Client: How does an antibody grip a surface where exposed tryptophan and leucine sit among charged arginines and aspartates? That is the problem at this site on a helix-turn-helix transcriptional regulator from Actinomycetes.

The target is: MKWNLRLVAAQRGIWRAIDLHRLLTERGMSVSTGKMSNLWSGTPNSLKLDELDIFCAVLDCRVDELLAPEPVTAARAGDSDAAGPELPRQEQ

The starting Fv is: VH: DVQLVESGGGLVQPGGSRKLSCSASGFTIRDSTMHWVRQAPEKGLEWVAYISRRHGLKYYADTVKGRFTISRDDPKNTLFLQMTSLRSEDTAMYYCVRSNYPSINDLVLFWGQGTTLTVSS VL: DIVMTQATSSVPVTPGESVSISCRSSKSLASFLPVEFLYWFLQRPGQSPQLLIYRVSNRASGVPDRFSGSGSGTAFTLTISRLEAEDVGVYYCMQETPDGITFGAGTKLELK

Backbone model:
Amino acid sequence: MKWNLRLVAAQRGIWRAIDLHRLLTERGMSVSTGKMSNLWSGTPNSLKLDELDIFCAVLDCRVDELLAPEPVTAARAGDSDAAGPELPRQEQ
Amino acid sequence: DVQLVESGGGLVQPGGSRKLSCSASGFTIRDSTMHWVRQAPEKGLEWVAYISRRHGLKYYADTVKGRFTISRDDPKNTLFLQMTSLRSEDTAMYYCVRSNYPSINDLVLFWGQGTTLTVSS
Amino acid sequence: DIVMTQATSSVPVTPGESVSISCRSSKSLASFLPVEFLYWFLQRPGQSPQLLIYRVSNRASGVPDRFSGSGSGTAFTLTISRLEAEDVGVYYCMQETPDGITFGAGTKLELK
């Protein structure tokens, strides 16, 4: 997965992490400065679905603008061992 | 039929103030990043300021910072540039520019006709 | 601010020829993002500028395919193949980064 946060933000005239962080916080996202820096400068290992809703609302974008699939090398010639990601367990 | 129509230029004395307007039609101004760009007589283009899509983040060129204020009136679909402490080097054609990305790979960008400001004693 | 340099201020041209216009930046435009916000505009005599190219090589809607953009880092080129008389005017490059938005000084194409 390619994380396009800075590109999409730049296309909305948002060039600084502090500006995006403030806008996200105003919309109800509780994110530490350290986590915000990782979202802005790096690629997060995981994202919460409700946070993705807030990103899309603040950036006025679709989720497929923020997250772009990258080619994945299938595990091997054969079958199901190259299965796609399993959906998260939702039961609580 | 997108249109951007600038107005409010004319002659002003050094140290004076002026407010430029840009009336937009055919699109919603709040949904675009809007810029002012100026061109001194027989010179090149100089970016002045922008106001960001939706949130209204404002950025200024160093040459105008502290003297100019960009703003917009979303209900009237109008962009403004409030200019104070005007100098002769502010003499230029002022263009209103719309920038909008309908998708990550597509840009729509249009220039207005411009309005001329002359700062002269 | 990033200085954009168009080394050539004027180029005499003849319809039908191919022309290249150079633009160099004082700092790599890829230093903030792996995507370069580099634009080309044409200002025909007596007219407002119009967008030709954005993000180095993407043609704006309605721009003929004789216009193409290329380059990376600090060096960028606009190429016009089979130039037409209506292509005369001043060509500006522009960059957009967190360091600001700046234009080159322009390159004028004029008929011989």
């Amino acid at each position: 997965m390619k994380w396009n946060l800075r590109l999409v933000a730049a296309q909305r005239g948002i060039w600084r992490a502090i500006d995006l962080h403030r806008l996200l916080t105003e919309r109800g996202m509780s994110v530490s400065t350290g986590k915000m820096s990782n979202l802005w400068s790096g690629t997060p290992n995981s994202l919460k679905l409700d946070e993705l809703d807030i990103f899309c609302a603040v950036l006025d974008c679709r989720v497929d603008e923020l997250l772009a699939p990258e080619p994945v090398t299938a595990a091997r010639a054969g079958d199901s061992d190259a299965a796609g990601p399993e959906l998260p367990r939702q039961e609580q | 039929d997108v249109q951007l129509v600038e107005s409010g230029g004319g002659l002003v004395q050094p140290g004076g103030s002026r407010k430029l307007s840009c009336s937009a039609s055919g699109f919603t101004i709040r949904d675009s990043t809007m810029h002012w760009v100026r061109q001194a007589p027989e010179k090149g283009l100089e970016w002045v300021a922008y106001i960001s899509r939706r949130h209204g983040l404002k950025y200024y060129a160093d040459t105008v910072k502290g003297r100019f204020t960009i703003s917009r009136d979303d209900p009237k679909n109008t962009l403004f540039l409030q200019m104070t402490s005007l100098r002769s080097e502010d003499t230029a054609m002022y263009y209103c520019v719309r920038s909008n990305y309908p998708s990550i790979n597509d840009l729509v960008l249009f220039w207005g006709q411009g309005t001329t400001l002359t700062v002269s004693s | 601010d990033i200085v954009m340099t168009q080394a050539t201020s004027s180029v005499p041209v003849t319809p039908g020829e191919s022309v290249s216009i150079s633009c160099r930046s004082s700092k790599s435009l890829a230093s903030f993002l792996p995507v370069e916000f580099l634009y080309w505009f044409l200002q025909r005599p007596g007219q407002s500028p119009q967008l030709l190219i954005y993000r180095v090589s993407n043609r704006a809607s309605g721009v003929p395919d004789r216009f193409s953009g290329s380059g990376s880092g600090t060096a960028f080129t606009l190429t016009i193949s089979r130039l037409e008389a209506e292509d005369v005017g001043v060509y500006y490059c522009m960059q957009e980064t967190p360091d600001g938005i700046t234009f080159g000084a322009g390159t004028k194409l004029e008929l011989k």

Consultant: It has to cover the greasy patches while leaving the charges a partner or access to water. Every structure and binding effect here comes from computation, not measurement. Numbering runs sequentially along each chain; antibody residues are marked heavy or light, and all others are the target's.

Client: The first design changes heavy serine 52 to tryptophan and heavy tyrosine 101 to proline. The serine rests against Gly13, the tyrosine against Gln11. What happens?

Consultant: Predicted affinity falls sharply, so the starting Fv remains the working design. The tryptophan reaches Arg12, Ile14 and Leu23 and hydrogen-bonds to the Arg12 backbone, but the proline lets go of Gln11, and neighbors lose packing against Gly13 and Asp60. Those losses may outweigh the gains.

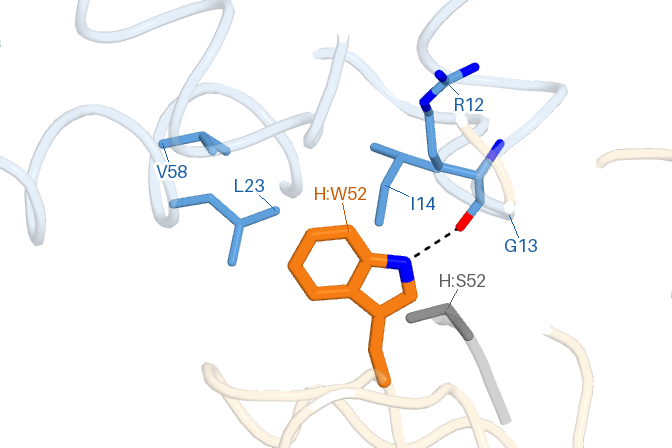
Heavy serine 52 to tryptophan near Arg12, Gly13, Ile14 and Leu23, with the old side chain gray, the new one orange and the target's residues blue. Each close-up shows one of several predicted models, with close polar atoms joined by dashes; the description keeps to bonds found in a majority of the models.

Client: What about heavy tyrosine 59 to leucine with heavy proline 102 to aspartate? The tyrosine hydrogen-bonds to Asp19, and the proline grazes Arg62.

Consultant: The pair is predicted to be harmless but no help, and is not kept. The Asp19 bond and contacts with Gly13 disappear, while the new aspartate's backbone bonds to Arg62 and packing grows around Arg6, Leu7 and Gln11. These changes plausibly cancel.

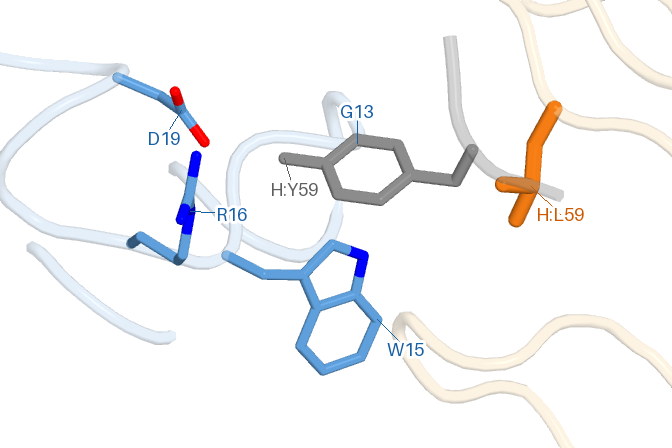
Heavy tyrosine 59 to leucine, with Gly13, Trp15, Arg16 and Asp19.

Client: And heavy arginine 53 to lysine with heavy tyrosine 101 to tryptophan? The arginine forms a salt bridge with Asp60, close to the like charge of Arg12, and the tyrosine lies on Gln11.

Consultant: Predicted affinity rises, and both mutations enter the working design. Each new residue keeps the same partners, so the contacts don't explain the gain. The larger ring might cover Gln11 better, but neither mutation can be credited alone.

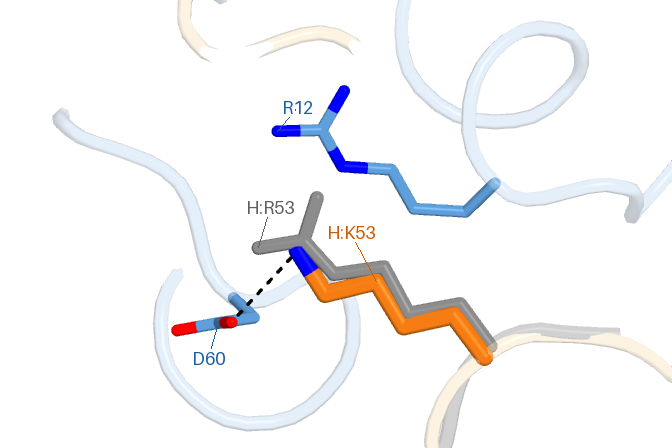
Heavy arginine 53 to lysine, beside Arg12 and Asp60.

Client: Next come heavy serine 52 to aspartate and light arginine 55 to lysine. The serine now only brushes Arg12 and Gly13, as the arginine does Leu7 and Gln11.

Consultant: They are predicted to impair binding severely and are dropped. The aspartate skims Arg12 and Ile14 without forming a salt bridge, and the lysine has no lasting contact. An unpaired charge at the interface may be the cost.

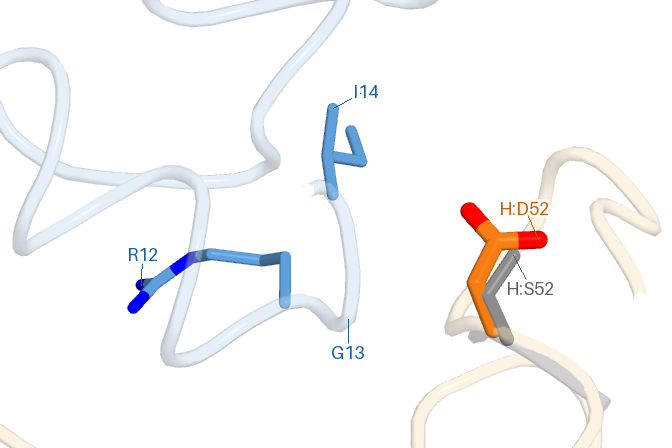
Heavy serine 52 to aspartate, near Arg12, Gly13 and Ile14.

Client: Suppose we change heavy arginine 54 to glycine and light phenylalanine 32 to arginine. The heavy residue pairs with Asp60; the light one lies against Trp15 and Trp40, its backbone bonded to Arg6.

Consultant: Predicted affinity falls, and neither is kept. Glycine gives up the salt bridge, while the new arginine loses the ring contacts and backbone bond and puts positive charge near Arg6. Trading aromatic packing for repulsion probably contributes.

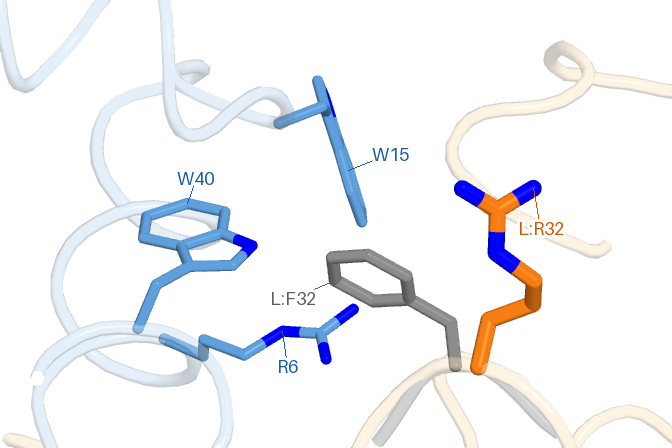
Light phenylalanine 32 to arginine, with Arg6, Trp15 and Trp40.

Client: What of heavy asparagine 100 to glycine with light threonine 97 to serine? The asparagine has no regular partner on the target, and the threonine just reaches Trp15.

Consultant: Predicted affinity hardly moves, and the working design stays as it is. Glycine makes no lasting contact either, and serine grazes Trp15 as threonine does, which suggests that little of importance is removed.

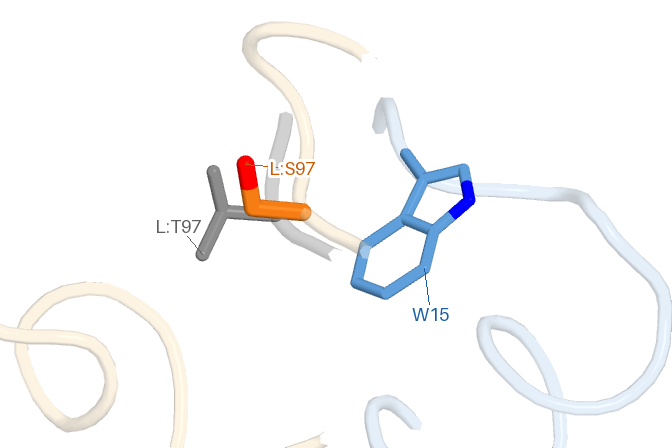
Light threonine 97 to serine, beside Trp15.

Client: How about heavy leucine 57 to phenylalanine and light leucine 33 to valine? The first touches Ile14 and Asp19, the second Arg6, Leu7 and Trp15.

Consultant: This is predicted to be very harmful, so the working design stands. Phenylalanine adds Leu23, but heavy Tyr50 loses its bond to Gly13 and heavy His55 its packing against Val58. The shorter valine misses Trp15. Crowding in one loop or lost reach in the other could be responsible.

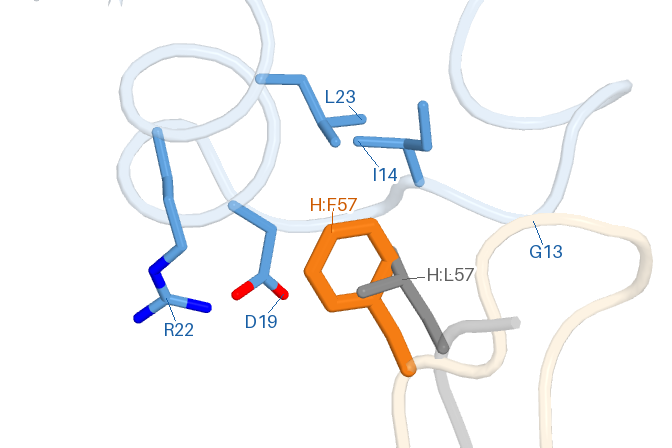
Heavy leucine 57 to phenylalanine, near Ile14, Asp19 and Leu23.

Client: And heavy lysine 53 to tyrosine with light proline 98 to tryptophan? The lysine forms a salt bridge with Asp60, and the proline sits against Trp15.

Consultant: The pair is predicted to impair binding and is set aside. Tyrosine lies against Arg12 and Asp60 and hydrogen-bonds to the latter, perhaps a poor substitute for a charge pair. The tryptophan still meets Trp15, but its bulk finds no new partner.

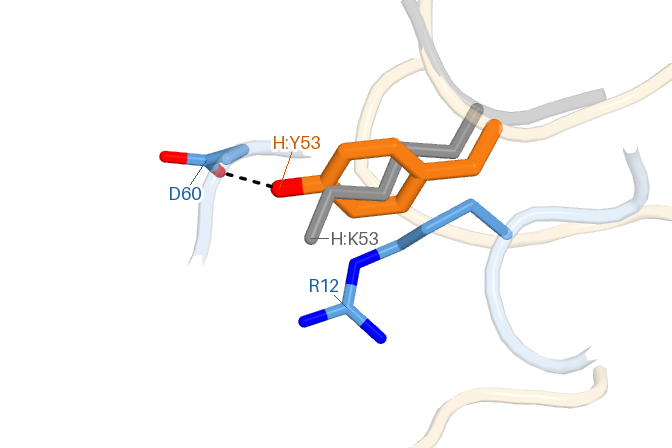
Heavy lysine 53 to tyrosine, with Arg12 and Asp60.

Client: Another design combines heavy aspartate 106 to glycine with light threonine 97 to serine. The aspartate has no consistent contact with the target; the threonine skims Trp15.

Consultant: Predicted affinity falls steeply, and the design is discarded. The contacts at both positions are unchanged and don't explain it. Since the same serine is tolerated in an earlier design, suspicion falls on the glycine, which may loosen the heavy chain's third binding loop.

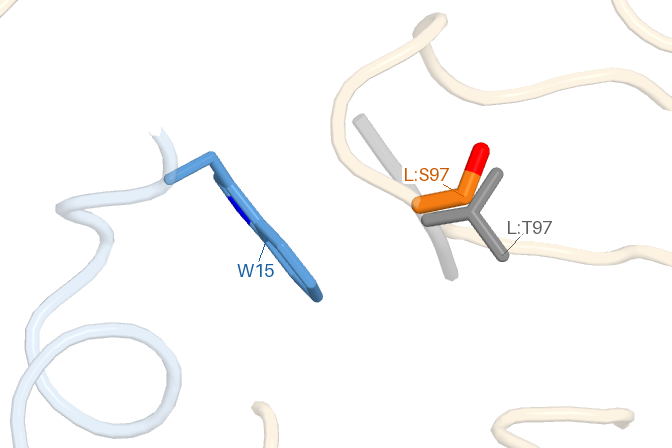
Light threonine 97 to serine, shown with Trp15.

Client: What follows from heavy serine 52 to arginine and light phenylalanine 37 to isoleucine? The serine lightly touches Arg12 and Gly13, while the ring covers Leu7, Ala10, Gln11 and Trp15.

Consultant: They are predicted to be highly harmful, and neither is carried forward. The antibody has no reliable modelled placement, so new contacts can't be read. Positive charge near Arg12 and the loss of a broad ring are both plausible causes.

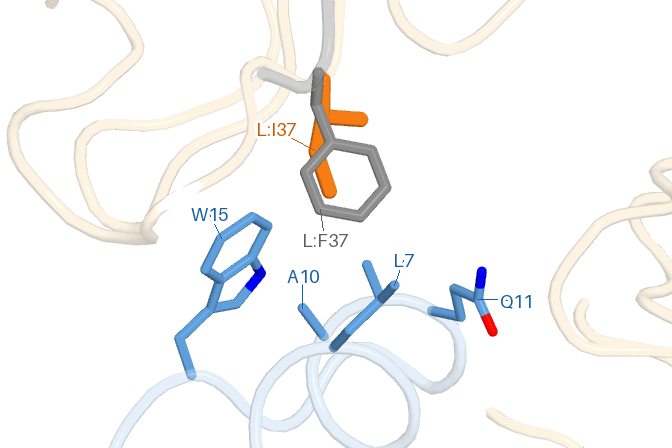
Light phenylalanine 37 to isoleucine, with Leu7, Ala10, Gln11 and Trp15.

Client: Consider heavy tryptophan 101 to phenylalanine with light leucine 33 to threonine. The tryptophan rests on Gln11, the leucine on Arg6, Leu7 and Trp15.

Consultant: A large fall in predicted affinity rules them out. Phenylalanine only grazes Gln11, and threonine only Leu7. The antibody shifts, bringing heavy Tyr59 onto Trp15 but taking light Phe37 off Ala10 and Gln11. The smaller side chains probably fill this surface less well.

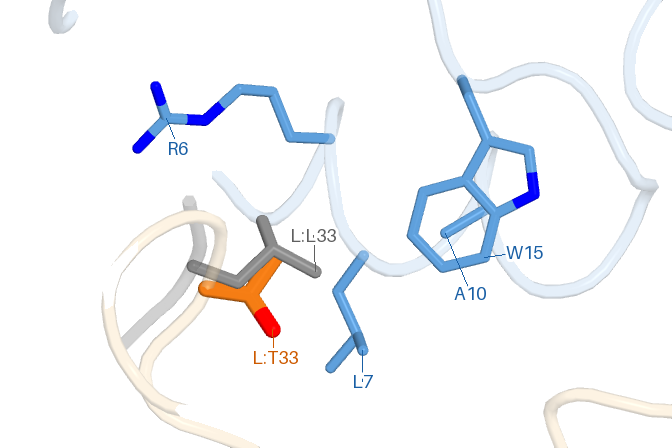
Light leucine 33 to threonine, near Arg6, Leu7, Ala10 and Trp15.

Client: What about heavy tyrosine 50 to leucine and heavy serine 52 to phenylalanine? The tyrosine lies on Gly13 and bonds to its backbone; the serine brushes Arg12 and Gly13.

Consultant: Together they are predicted to impair binding greatly, and both are dropped. Phenylalanine settles against Arg12, Gly13 and Trp15, but leucine cannot make the hydrogen bond and merely skims Trp15. Heavy His55 also loses its packing against Val58. Added bulk apparently doesn't replace the loop's original fit.

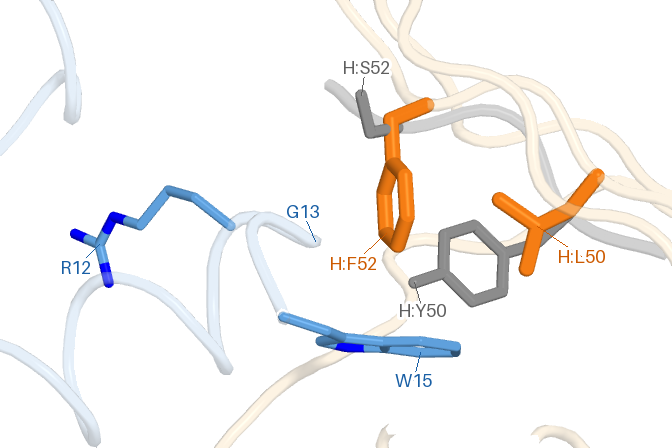
Heavy serine 52 to phenylalanine and heavy tyrosine 50 to leucine, with Arg12, Gly13 and Trp15.

Client: And heavy tyrosine 59 to phenylalanine with light phenylalanine 37 to tyrosine? The heavy residue bonds to Asp19, and the light one spans Leu7, Ala10, Gln11 and Trp15.

Consultant: Predicted affinity falls a long way, leaving the working design unchanged. No trustworthy arrangement of the complex emerges, so any reason is tentative. One mutation removes a bonding hydroxyl, and the other may push a hydroxyl into a snug, largely nonpolar patch.

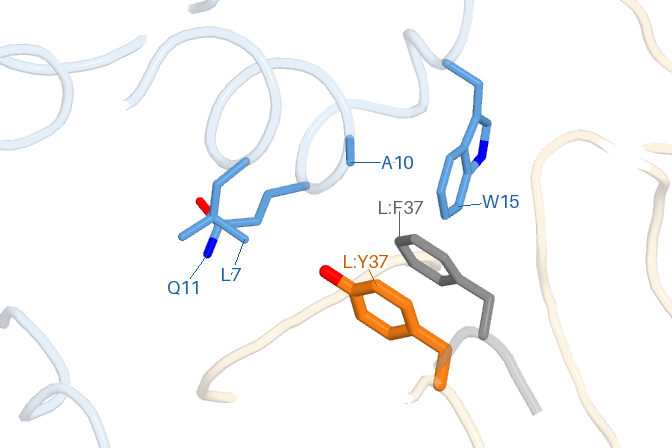
Light phenylalanine 37 to tyrosine, with Leu7, Ala10, Gln11 and Trp15.

Client: What if heavy tyrosine 59 to phenylalanine comes with heavy serine 103 to tyrosine instead? The old tyrosine bonds to Asp19, and the serine just reaches Gln11, Arg62 and Glu65.

Consultant: That too is predicted to be very harmful and is rejected. The new rings only graze Gly13 and Glu65, respectively. The antibody moves, and hydrogen bonds to Asp19, Gly13 and Arg6 vanish. The earlier design with leucine at heavy 59 loses the Asp19 bond at no net cost, so that loss alone may not account for this.

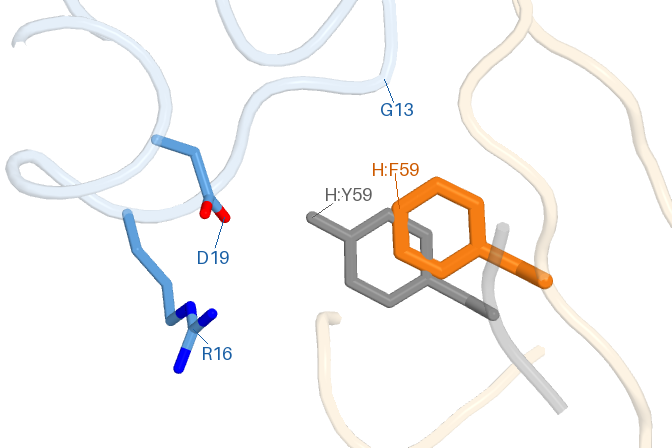
Heavy tyrosine 59 to phenylalanine, near Gly13, Arg16 and Asp19.

Client: How about heavy arginine 54 to leucine with light threonine 97 to serine? The arginine forms a salt bridge with Asp60, and the threonine brushes Trp15.

Consultant: These are predicted to improve binding, and both are kept. Leucine lies against Asp60, serine still skims Trp15, and the backbone of heavy Pro102 gains a bond to Arg62. With heavy Lys53 already pairing with Asp60, packing may be worth more than a second charge, though neither mutation is tested alone.

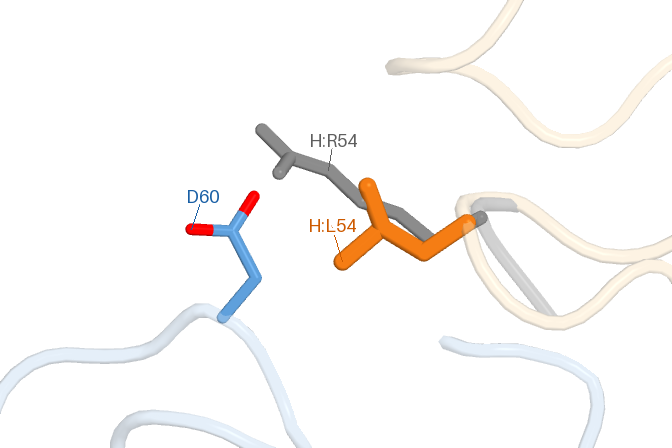
Heavy arginine 54 to leucine, beside Asp60.

Client: Which design is best overall?

Consultant: That one, with higher predicted affinity than the start and a confidently modelled interface. It carries heavy arginine 53 to lysine, heavy arginine 54 to leucine, heavy tyrosine 101 to tryptophan and light threonine 97 to serine.

Its sequence is: VH: DVQLVESGGGLVQPGGSRKLSCSASGFTIRDSTMHWVRQAPEKGLEWVAYISKLHGLKYYADTVKGRFTISRDDPKNTLFLQMTSLRSEDTAMYYCVRSNWPSINDLVLFWGQGTTLTVSS VL: DIVMTQATSSVPVTPGESVSISCRSSKSLASFLPVEFLYWFLQRPGQSPQLLIYRVSNRASGVPDRFSGSGSGTAFTLTISRLEAEDVGVYYCMQESPDGITFGAGTKLELK

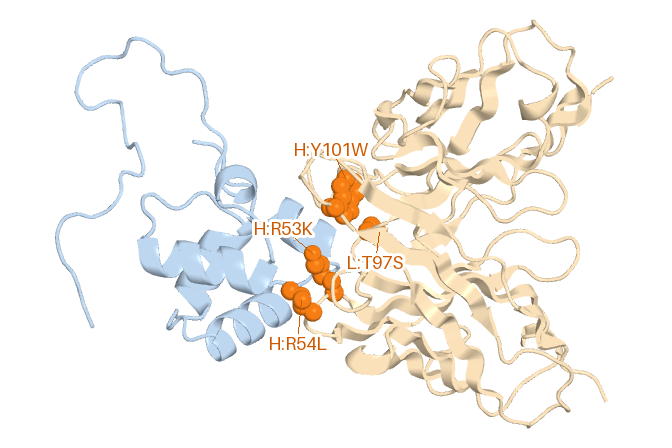
The whole final complex, with the target pale blue, the antibody pale orange and the side chains that differ from the start as orange spheres.

Client: So what does this target want from a binder?

Consultant: The predictions favor nonpolar cover around Leu7, Trp15 and Trp40, supplied by light Phe32, Leu33, Phe37 and Pro98 and by heavy Ile104, with a large ring at heavy 101 over Gln11. At Asp60 they favor a positive charge at heavy 53 beside leucine at heavy 54. Heavy Tyr50, His55 and Tyr59 provide hydrogen bonds to Gly13, Val58 and Asp19, respectively.

They also favor keeping heavy Ser52 small and neutral, and retaining heavy Leu57 and heavy Asp106, although the latter makes no lasting contact. They disfavor positive charge beside Arg6, shorter side chains at light 33 and replacement of light Phe37. Because the mutations come in pairs, each single-position preference remains an inference.